# Changing a minibinder against a phage head-tail joining protein

The target was a phage head-tail joining family protein.

Target sequence: MQKTAIRNFRHQIKFLENITLEPMEEDRWIEKLTVYAEIIPLCDNKFLALENISFGHVITEGYFLFKIRFIKNITTKMRIIFKEREFEIKRVINVEEKGKFLNIIALEYVS

Starting minibinder: QEEEEEEDFEELLSKVSKERFERKKKELKELIDDDDLEPRLRREGDRIYVAFIFKDDPDFVRMLIEQ

Predicted starting complex, target first:
């Protein structure tokens, strides 16, 4: 069984927050936080089984697991930036309900 | 990668308002429930951040201070 370890958090990522005031306006994003993370692609069912993540569908293309230290108020309304790559946050999971780490499932935007 | 600028705190503080620094420090503190966080000012290019260093290596969290 693999445990989450802070030493594996080697990649710097940014969270963007949507500050759009009106629903009809063009989306406005600001940089909210920068943290270190472990980044794991979810195209392999072996990774899903190791992390106890249940996917309702077999399609995992473009999905990534980001593991970070616990930070309050990370929500699915935010986006992740890593090396100019942009990700939509789909799920935020408090690992083992201990409040030490977050597992974030995110889908990469491709153009 | 830019180097850490721990000796430049006074210079960095002069470039941001104290009100903005204190507000961002409180905002970041609310996100992180840890009593041992040390706030710092860090510069990366033209950007100045409020950062907290966790005692665990090499983790930190930072927020941008708008200029």
């Amino acid at each position: 069984m693999q445990k989450t370890a802070i030493r594996n958090f080697r990649h710097q990522i940014k969270f963007l927050e949507n500050i759009t005031l009106e629903p009809m306006e063009e989306d406005r994003w600001i940089e909210k936080l920068t943290v270190y993370a472990e980044i794991i692609p979810l195209c392999d069912n072996k990774f899903l089984a190791l992390e106890n993540i249940s996917f309702g569908h077999v399609i995992t293309e473009g999905y990534f697991l980001f593991k970070i230290r616990f930070i309050k108020n990370i929500t699915t309304k935010m986006r992740i930036i890593f090396k100019e790559r942009e990700f939509e946050i789909k799920r935020v999971i408090n690992v083992e309900e201990k409040g030490k780490f977050l597992n974030i499932i995110a889908l990469e935007y491709v153009s | 990668q830019e180097e850490e600028e721990e000796e430049d705190f006074e210079e960095l503080l002069s470039k941001v308002s104290k009100e903005r620094f204190e507000r961002k420090k409180k905002e970041l503190k609310e996100l992180i429930d840890d009593d041992d966080l040390e706030p710092r000012l860090r510069r990366e290019g033209d950007r100045i951040y409020v950062a907290f260093i966790f005692k665990d290596d090499p983790d930190f969290v930072r927020m941008l201070i708008e200029q």

The structures and binding effects described here, however plausible, were computed and not measured.

## 1. Asp33Gly + Phe54Tyr

With Asp33Gly + Phe54Tyr introduced into the binder, binding was predicted to stay about the same. Both changes sat in loops. Glycine grazed target Lys72 as aspartate had, and tyrosine kept an aromatic ring against target Arg69. The starting design remained the incumbent.

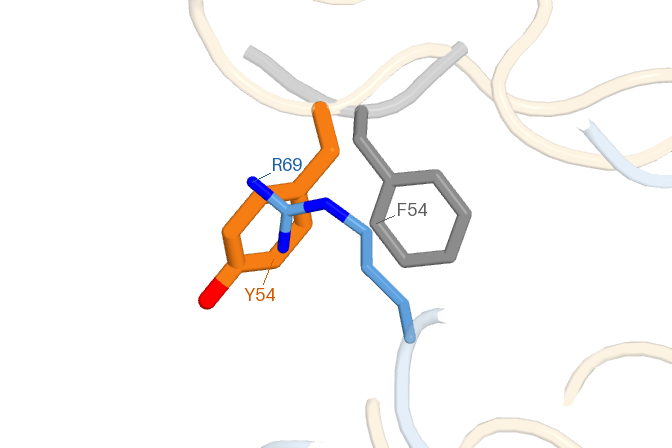
Phe54Tyr beside target Arg69, with the old side chain gray, the new one orange and target residues blue. Dashes in these pictures mark polar contacts in a single prediction; the text follows the consensus of the predictions, so the two can differ.

## 2. Glu27Ile + Phe52Leu + Val61Ser

The story with Glu27Ile + Phe52Leu + Val61Ser was weaker predicted binding. In the binder, Glu27 on helix 2 had formed a salt bridge with target Lys32, Val61 on strand 3 had rested against target Val35 and Ile71, and Phe52 had made no lasting contact. The variant could not be placed reliably, perhaps because small, polar serine suited that hydrophobic patch poorly.

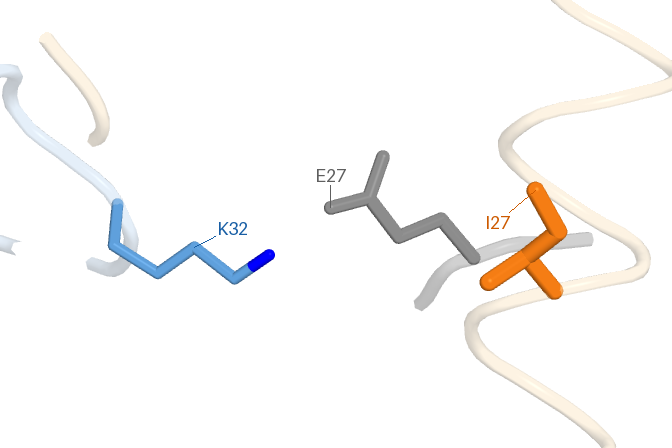
Glu27Ile near target Lys32, with the variant overlaid on the earlier design's pose.

## 3. Asp56Trp

Asp56Trp appeared detrimental to modelled binding. The loop aspartate had paired with target Arg69, and with bulky, neutral tryptophan there, no dependable binding mode emerged. This single change suggested that the salt bridge mattered, although size could also have contributed.

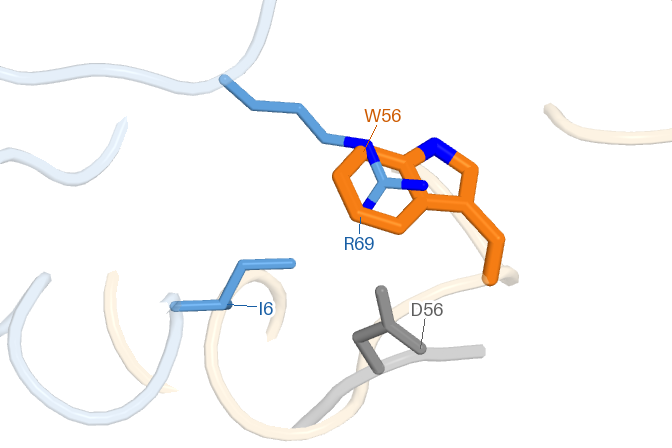
Asp56Trp superimposed on the earlier design's pose, with target Ile6 and Arg69.

## 4. Phe54Ala

For the Phe54Ala variant, the computed strength of binding held roughly steady. Alanine scarcely reached target Arg69, where the ring had packed, and binder Phe60 lost its contact with target Tyr36. The contacts did not explain why these losses cost so little. The incumbent stayed.

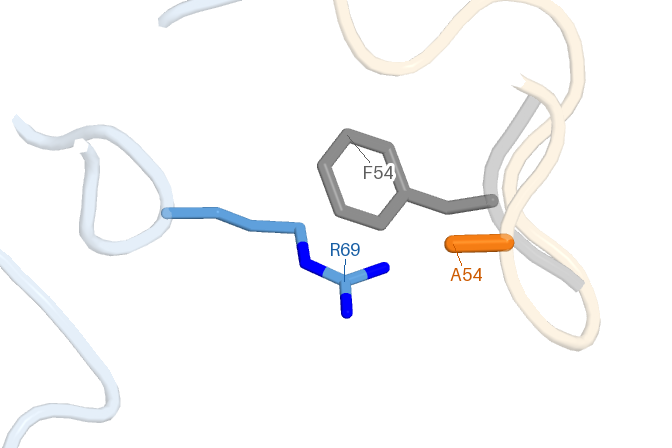
Phe54Ala next to target Arg69.

## 5. Phe54Tyr + Phe60Pro

Phe54Tyr + Phe60Pro, compared with the incumbent, was predicted to enhance affinity. Tyrosine still lay against target Arg69, proline took over the contact with target Tyr36, and binder Asp33 now packed against target Lys72. Proline may have stiffened the loop leading into strand 3, but it was never tried alone. Both changes were carried forward.

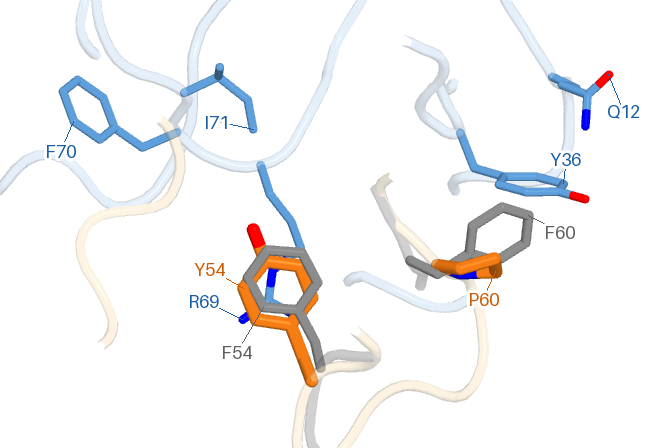
Phe60Pro and Phe54Tyr among target Gln12, Tyr36, Arg69, Phe70 and Ile71.

## 6. Leu31Trp + Met63Asp

Once Leu31Trp + Met63Asp went in, binding was expected to weaken sharply. Binder Leu31, on helix 2, had nestled against target Lys72 and Asn73, with a backbone hydrogen bond to the lysine, while binder Met63 had covered target Lys32 and Leu33. The pose became uncertain, plausibly through crowding by tryptophan or a charge placed beside the target's leucine.

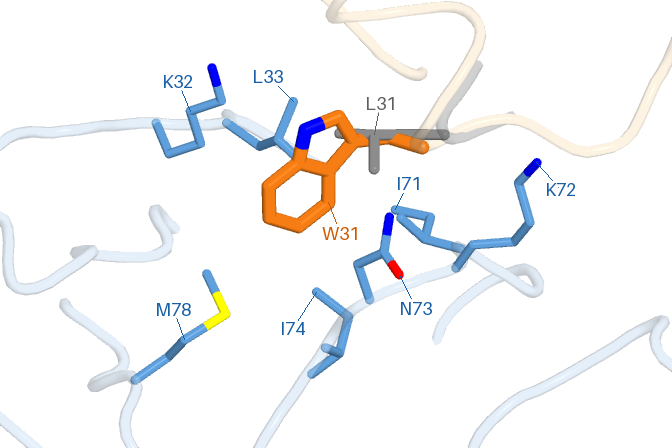
Leu31Trp with nearby target residues, including Leu33, Ile71, Lys72 and Asn73.

## 7. Glu30Trp + Asp56Arg + Asp59Leu

As for Glu30Trp + Asp56Arg + Asp59Leu, it bound worse in the prediction. Binder Glu30 had only brushed target Lys72, and binder Asp59 had leaned on target Tyr36. No convincing complex formed. The likeliest culprit was the charge reversal at position 56, which would repel its former partner, target Arg69.

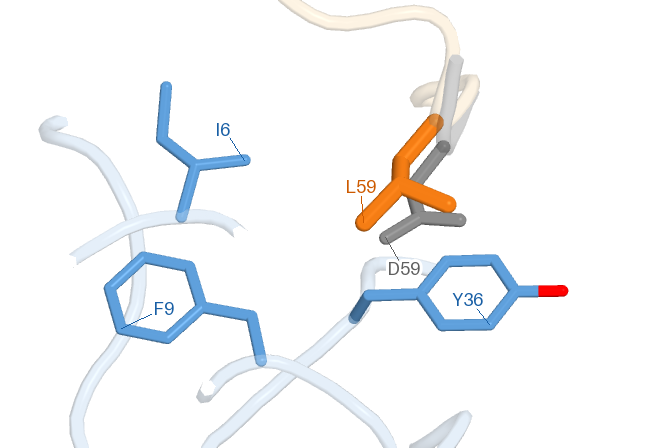
Asp59Leu with target Ile6, Phe9 and Tyr36.

## 8. Asp56Ser + Asp57Phe + Arg62Lys

Asp56Ser + Asp57Phe + Arg62Lys looked harmful to predicted binding. Both loop aspartates had formed salt bridges with target Arg69, and Asp57 had also touched target Ile6. Binder Arg62 had lain against target Thr34. The variant's placement was unresolved, and the loss of the acidic pair could not be separated from the lysine change.

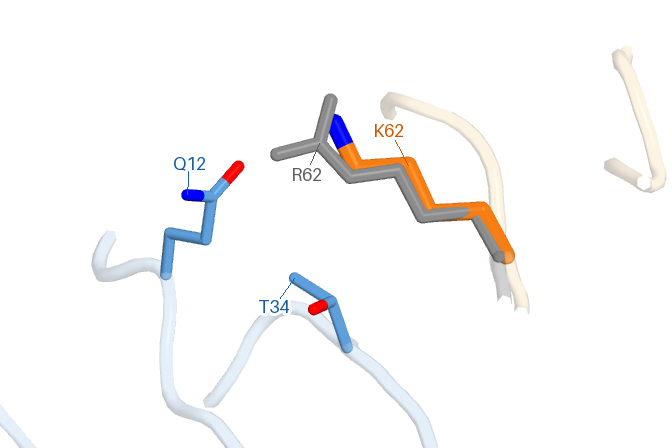
Arg62Lys with target Gln12 and Thr34.

## 9. Arg62Val

For the Arg62Val variant, modelled binding strength shrank greatly. The arginine, on strand 3, had both packed against target Thr34 and shared a backbone hydrogen bond with it. Valine generally suits strands, yet it gave no trustworthy pose, so its short, branched side chain may have been unable to replace arginine's long aliphatic stem.

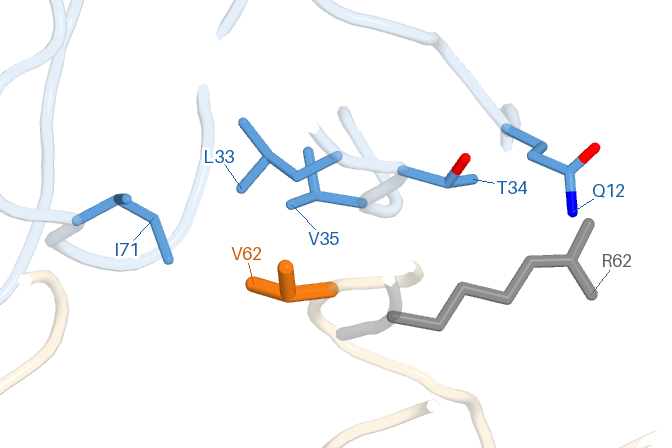
Arg62Val laid onto the earlier design's pose, near target Gln12, Leu33, Thr34, Val35 and Ile71.

## 10. Glu27Asp + Arg62Tyr

Relative to the incumbent, Glu27Asp + Arg62Tyr was predicted to reduce affinity. Tyrosine preserved the packing and backbone bond with target Thr34, but the shorter aspartate lost the salt bridge to target Lys32. Binder Met63 also left that lysine, and binder Asp33 lost its packing and salt bridge with target Lys72. Either change might have shifted the fit.

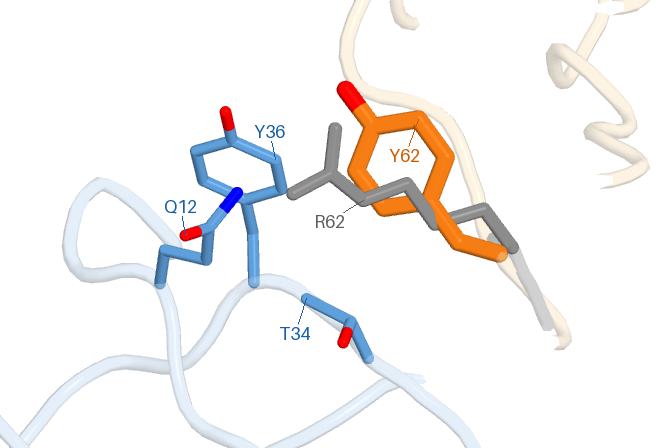
Arg62Tyr with target Gln12, Thr34 and Tyr36.

## 11. Ile32Phe + Val61Tyr

When Ile32Phe + Val61Tyr was introduced, computed binding weakened severely. Binder Ile32, in a loop, had just skimmed target Ile71, whereas binder Val61 had sat against target Val35 and Ile71. The variant found no credible seat, possibly because the added rings overfilled that space.

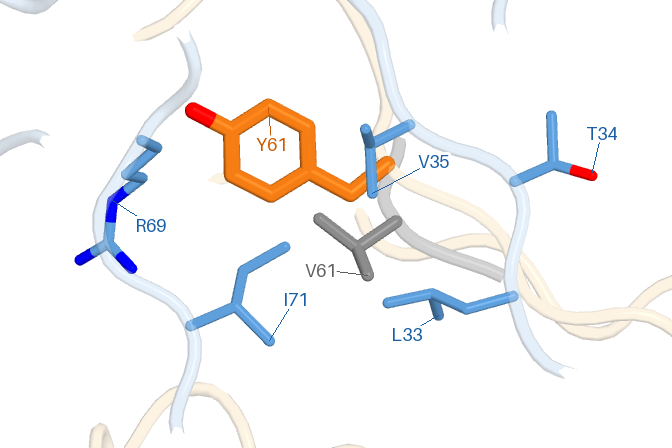
Val61Tyr among target Leu33, Thr34, Val35, Arg69 and Ile71.

## 12. Tyr54Leu

The upshot for Tyr54Leu was poorer predicted binding. Tyrosine had packed against target Arg69, and leucine left the binding mode in doubt. Since alanine had been tolerated earlier, ring loss alone was an incomplete explanation. Leucine's shape may have fitted badly, or the ring may have mattered more once binder Pro60 was present.

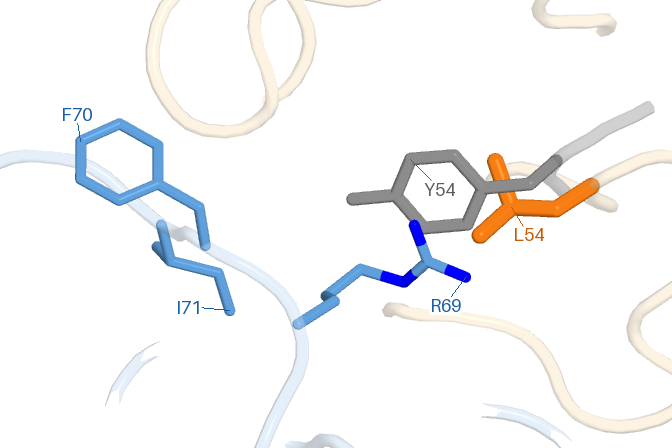
Tyr54Leu with target Arg69, Phe70 and Ile71.

## 13. Asp59Ala + Val61Thr + Ile65Leu

Asp59Ala + Val61Thr + Ile65Leu appeared unfavorable for modelled binding. Alanine maintained the contact with target Tyr36, and binder position 65 had no stable partner before or after. Threonine, though close to valine in shape, traded packing against target Val35 and Ile71 for glancing contacts with target Leu33, Thr34 and Val35. Its hydroxyl probably suited the hydrophobic site poorly.

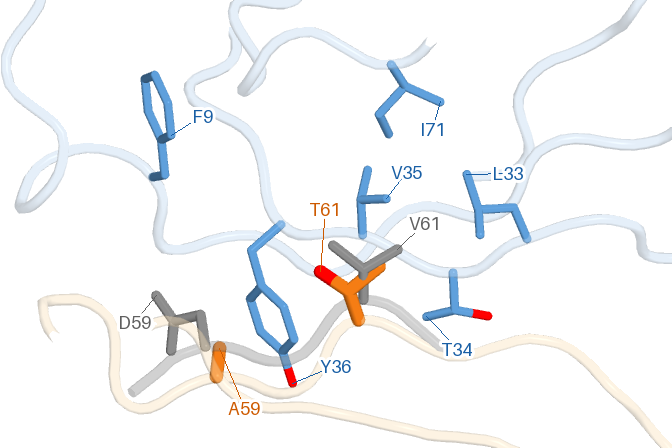
Val61Thr and Asp59Ala with target residues including Val35, Tyr36 and Ile71.

## 14. Arg62Met

For the Arg62Met variant, the predicted strength of binding grew greatly. Methionine kept the backbone bond and packing with target Thr34, while binder Leu31 gained contact with target Ile71 and binder Tyr49 gained a hydrogen bond to target Lys14. A long, unbranched side chain without arginine's charge seemed to suit this spot. This variant became the incumbent.

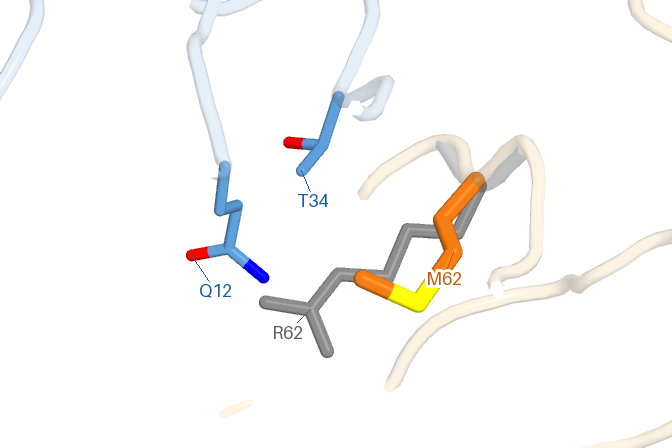
Arg62Met with target Gln12 and Thr34.

## 15. Ser17Asp + Glu27Ile + Asp59Ala

Against that incumbent, Ser17Asp + Glu27Ile + Asp59Ala was predicted to raise affinity. Loop position 17 still made no persistent contact, isoleucine gave up glutamate's by now faint touch on target Lys32, and alanine stayed against target Tyr36. Binder Leu31 even lost its packing with target Ile71, so the contacts did not account for the gain. All three changes were kept.

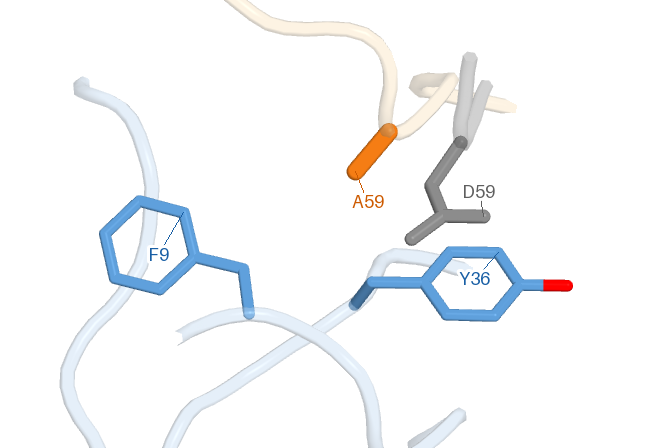
Asp59Ala with target Phe9 and Tyr36.

## 16. Arg47Asp + Asp56Glu + Met63Gln

With Arg47Asp + Asp56Glu + Met63Gln in the binder, binding was expected to weaken drastically. Binder Arg47, on strand 2, had paired with target Glu31 despite lying near target Lys14, and aspartate would likely repel that glutamate. The other changes lengthened the partner of target Arg69 and made the partner of target Leu33 polar. No reliable arrangement remained to distinguish these effects.

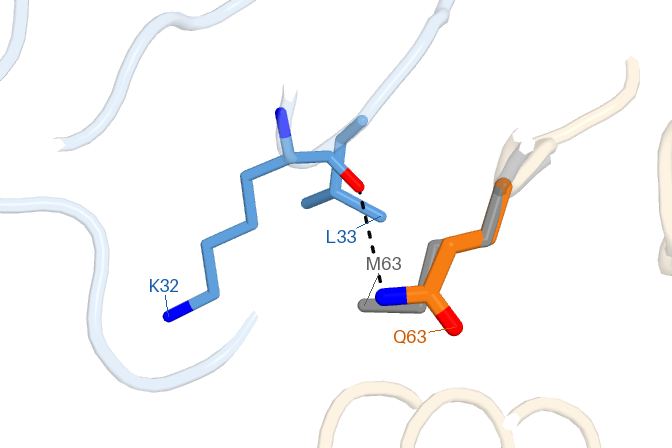
Met63Gln with target Lys32 and Leu33.

## 17. Asp33Gly + Arg47Leu + Asp56Ala

The verdict on Asp33Gly + Arg47Leu + Asp56Ala was much worse predicted binding. Glycine removed the side chain resting on target Lys72, and the other changes removed the charges paired with target Glu31 and Arg69. The complex was poorly defined, plausibly because both salt bridges went at once.

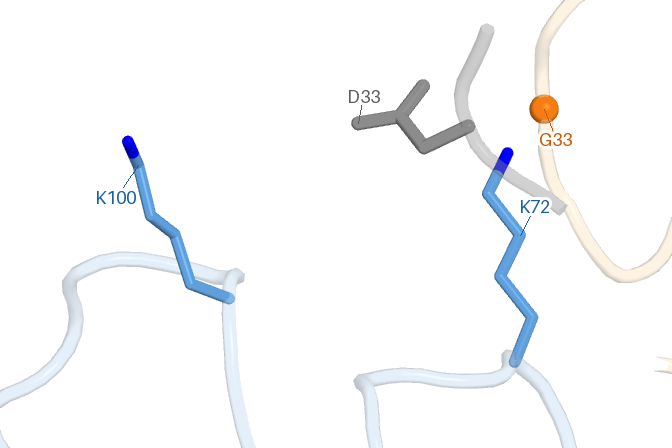
Asp33Gly with target Lys72 and Lys100.

## The best design and what the target wanted

Variant 15 was the best overall, carrying Ser17Asp + Glu27Ile + Phe54Tyr + Asp59Ala + Phe60Pro + Arg62Met. It was predicted to bind far better than the starting design, with a confidently modelled interface.

Final sequence: QEEEEEEDFEELLSKVDKERFERKKKILKELIDDDDLEPRLRREGDRIYVAFIYKDDPAPVMMLIEQ

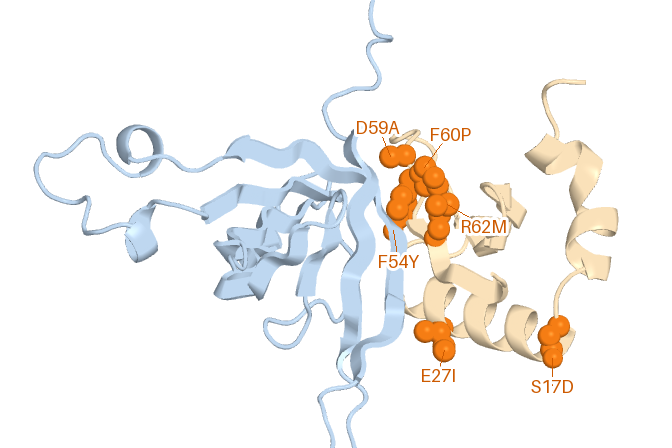
The whole final complex, with the target pale blue, the binder pale orange and side chains that differ from the start as orange spheres.

The predictions favored a hydrophobic binder strand 3 laid along the target's strand: compact Val61 against target Val35 and Ile71, flexible Met62 backbone-bonded to target Thr34, and Met63 on target Leu33. Binder Leu31 added packing and a backbone bond at target Lys72.

Around that core, they favored keeping binder Asp56 opposite target Arg69 and binder Arg47 opposite target Glu31, though the latter pair was tested only in combination. Binder Tyr54 against target Arg69, and small Ala59 and Pro60 against target Tyr36, also fitted well, without any earning individual credit.

They argued against valine at binder position 62, tryptophan at 56 and leucine at 54. Less directly, they discouraged polar or bulky side chains at 61, polar ones at 63, extra bulk at 31, and removing or reversing the charges at 47 and 56.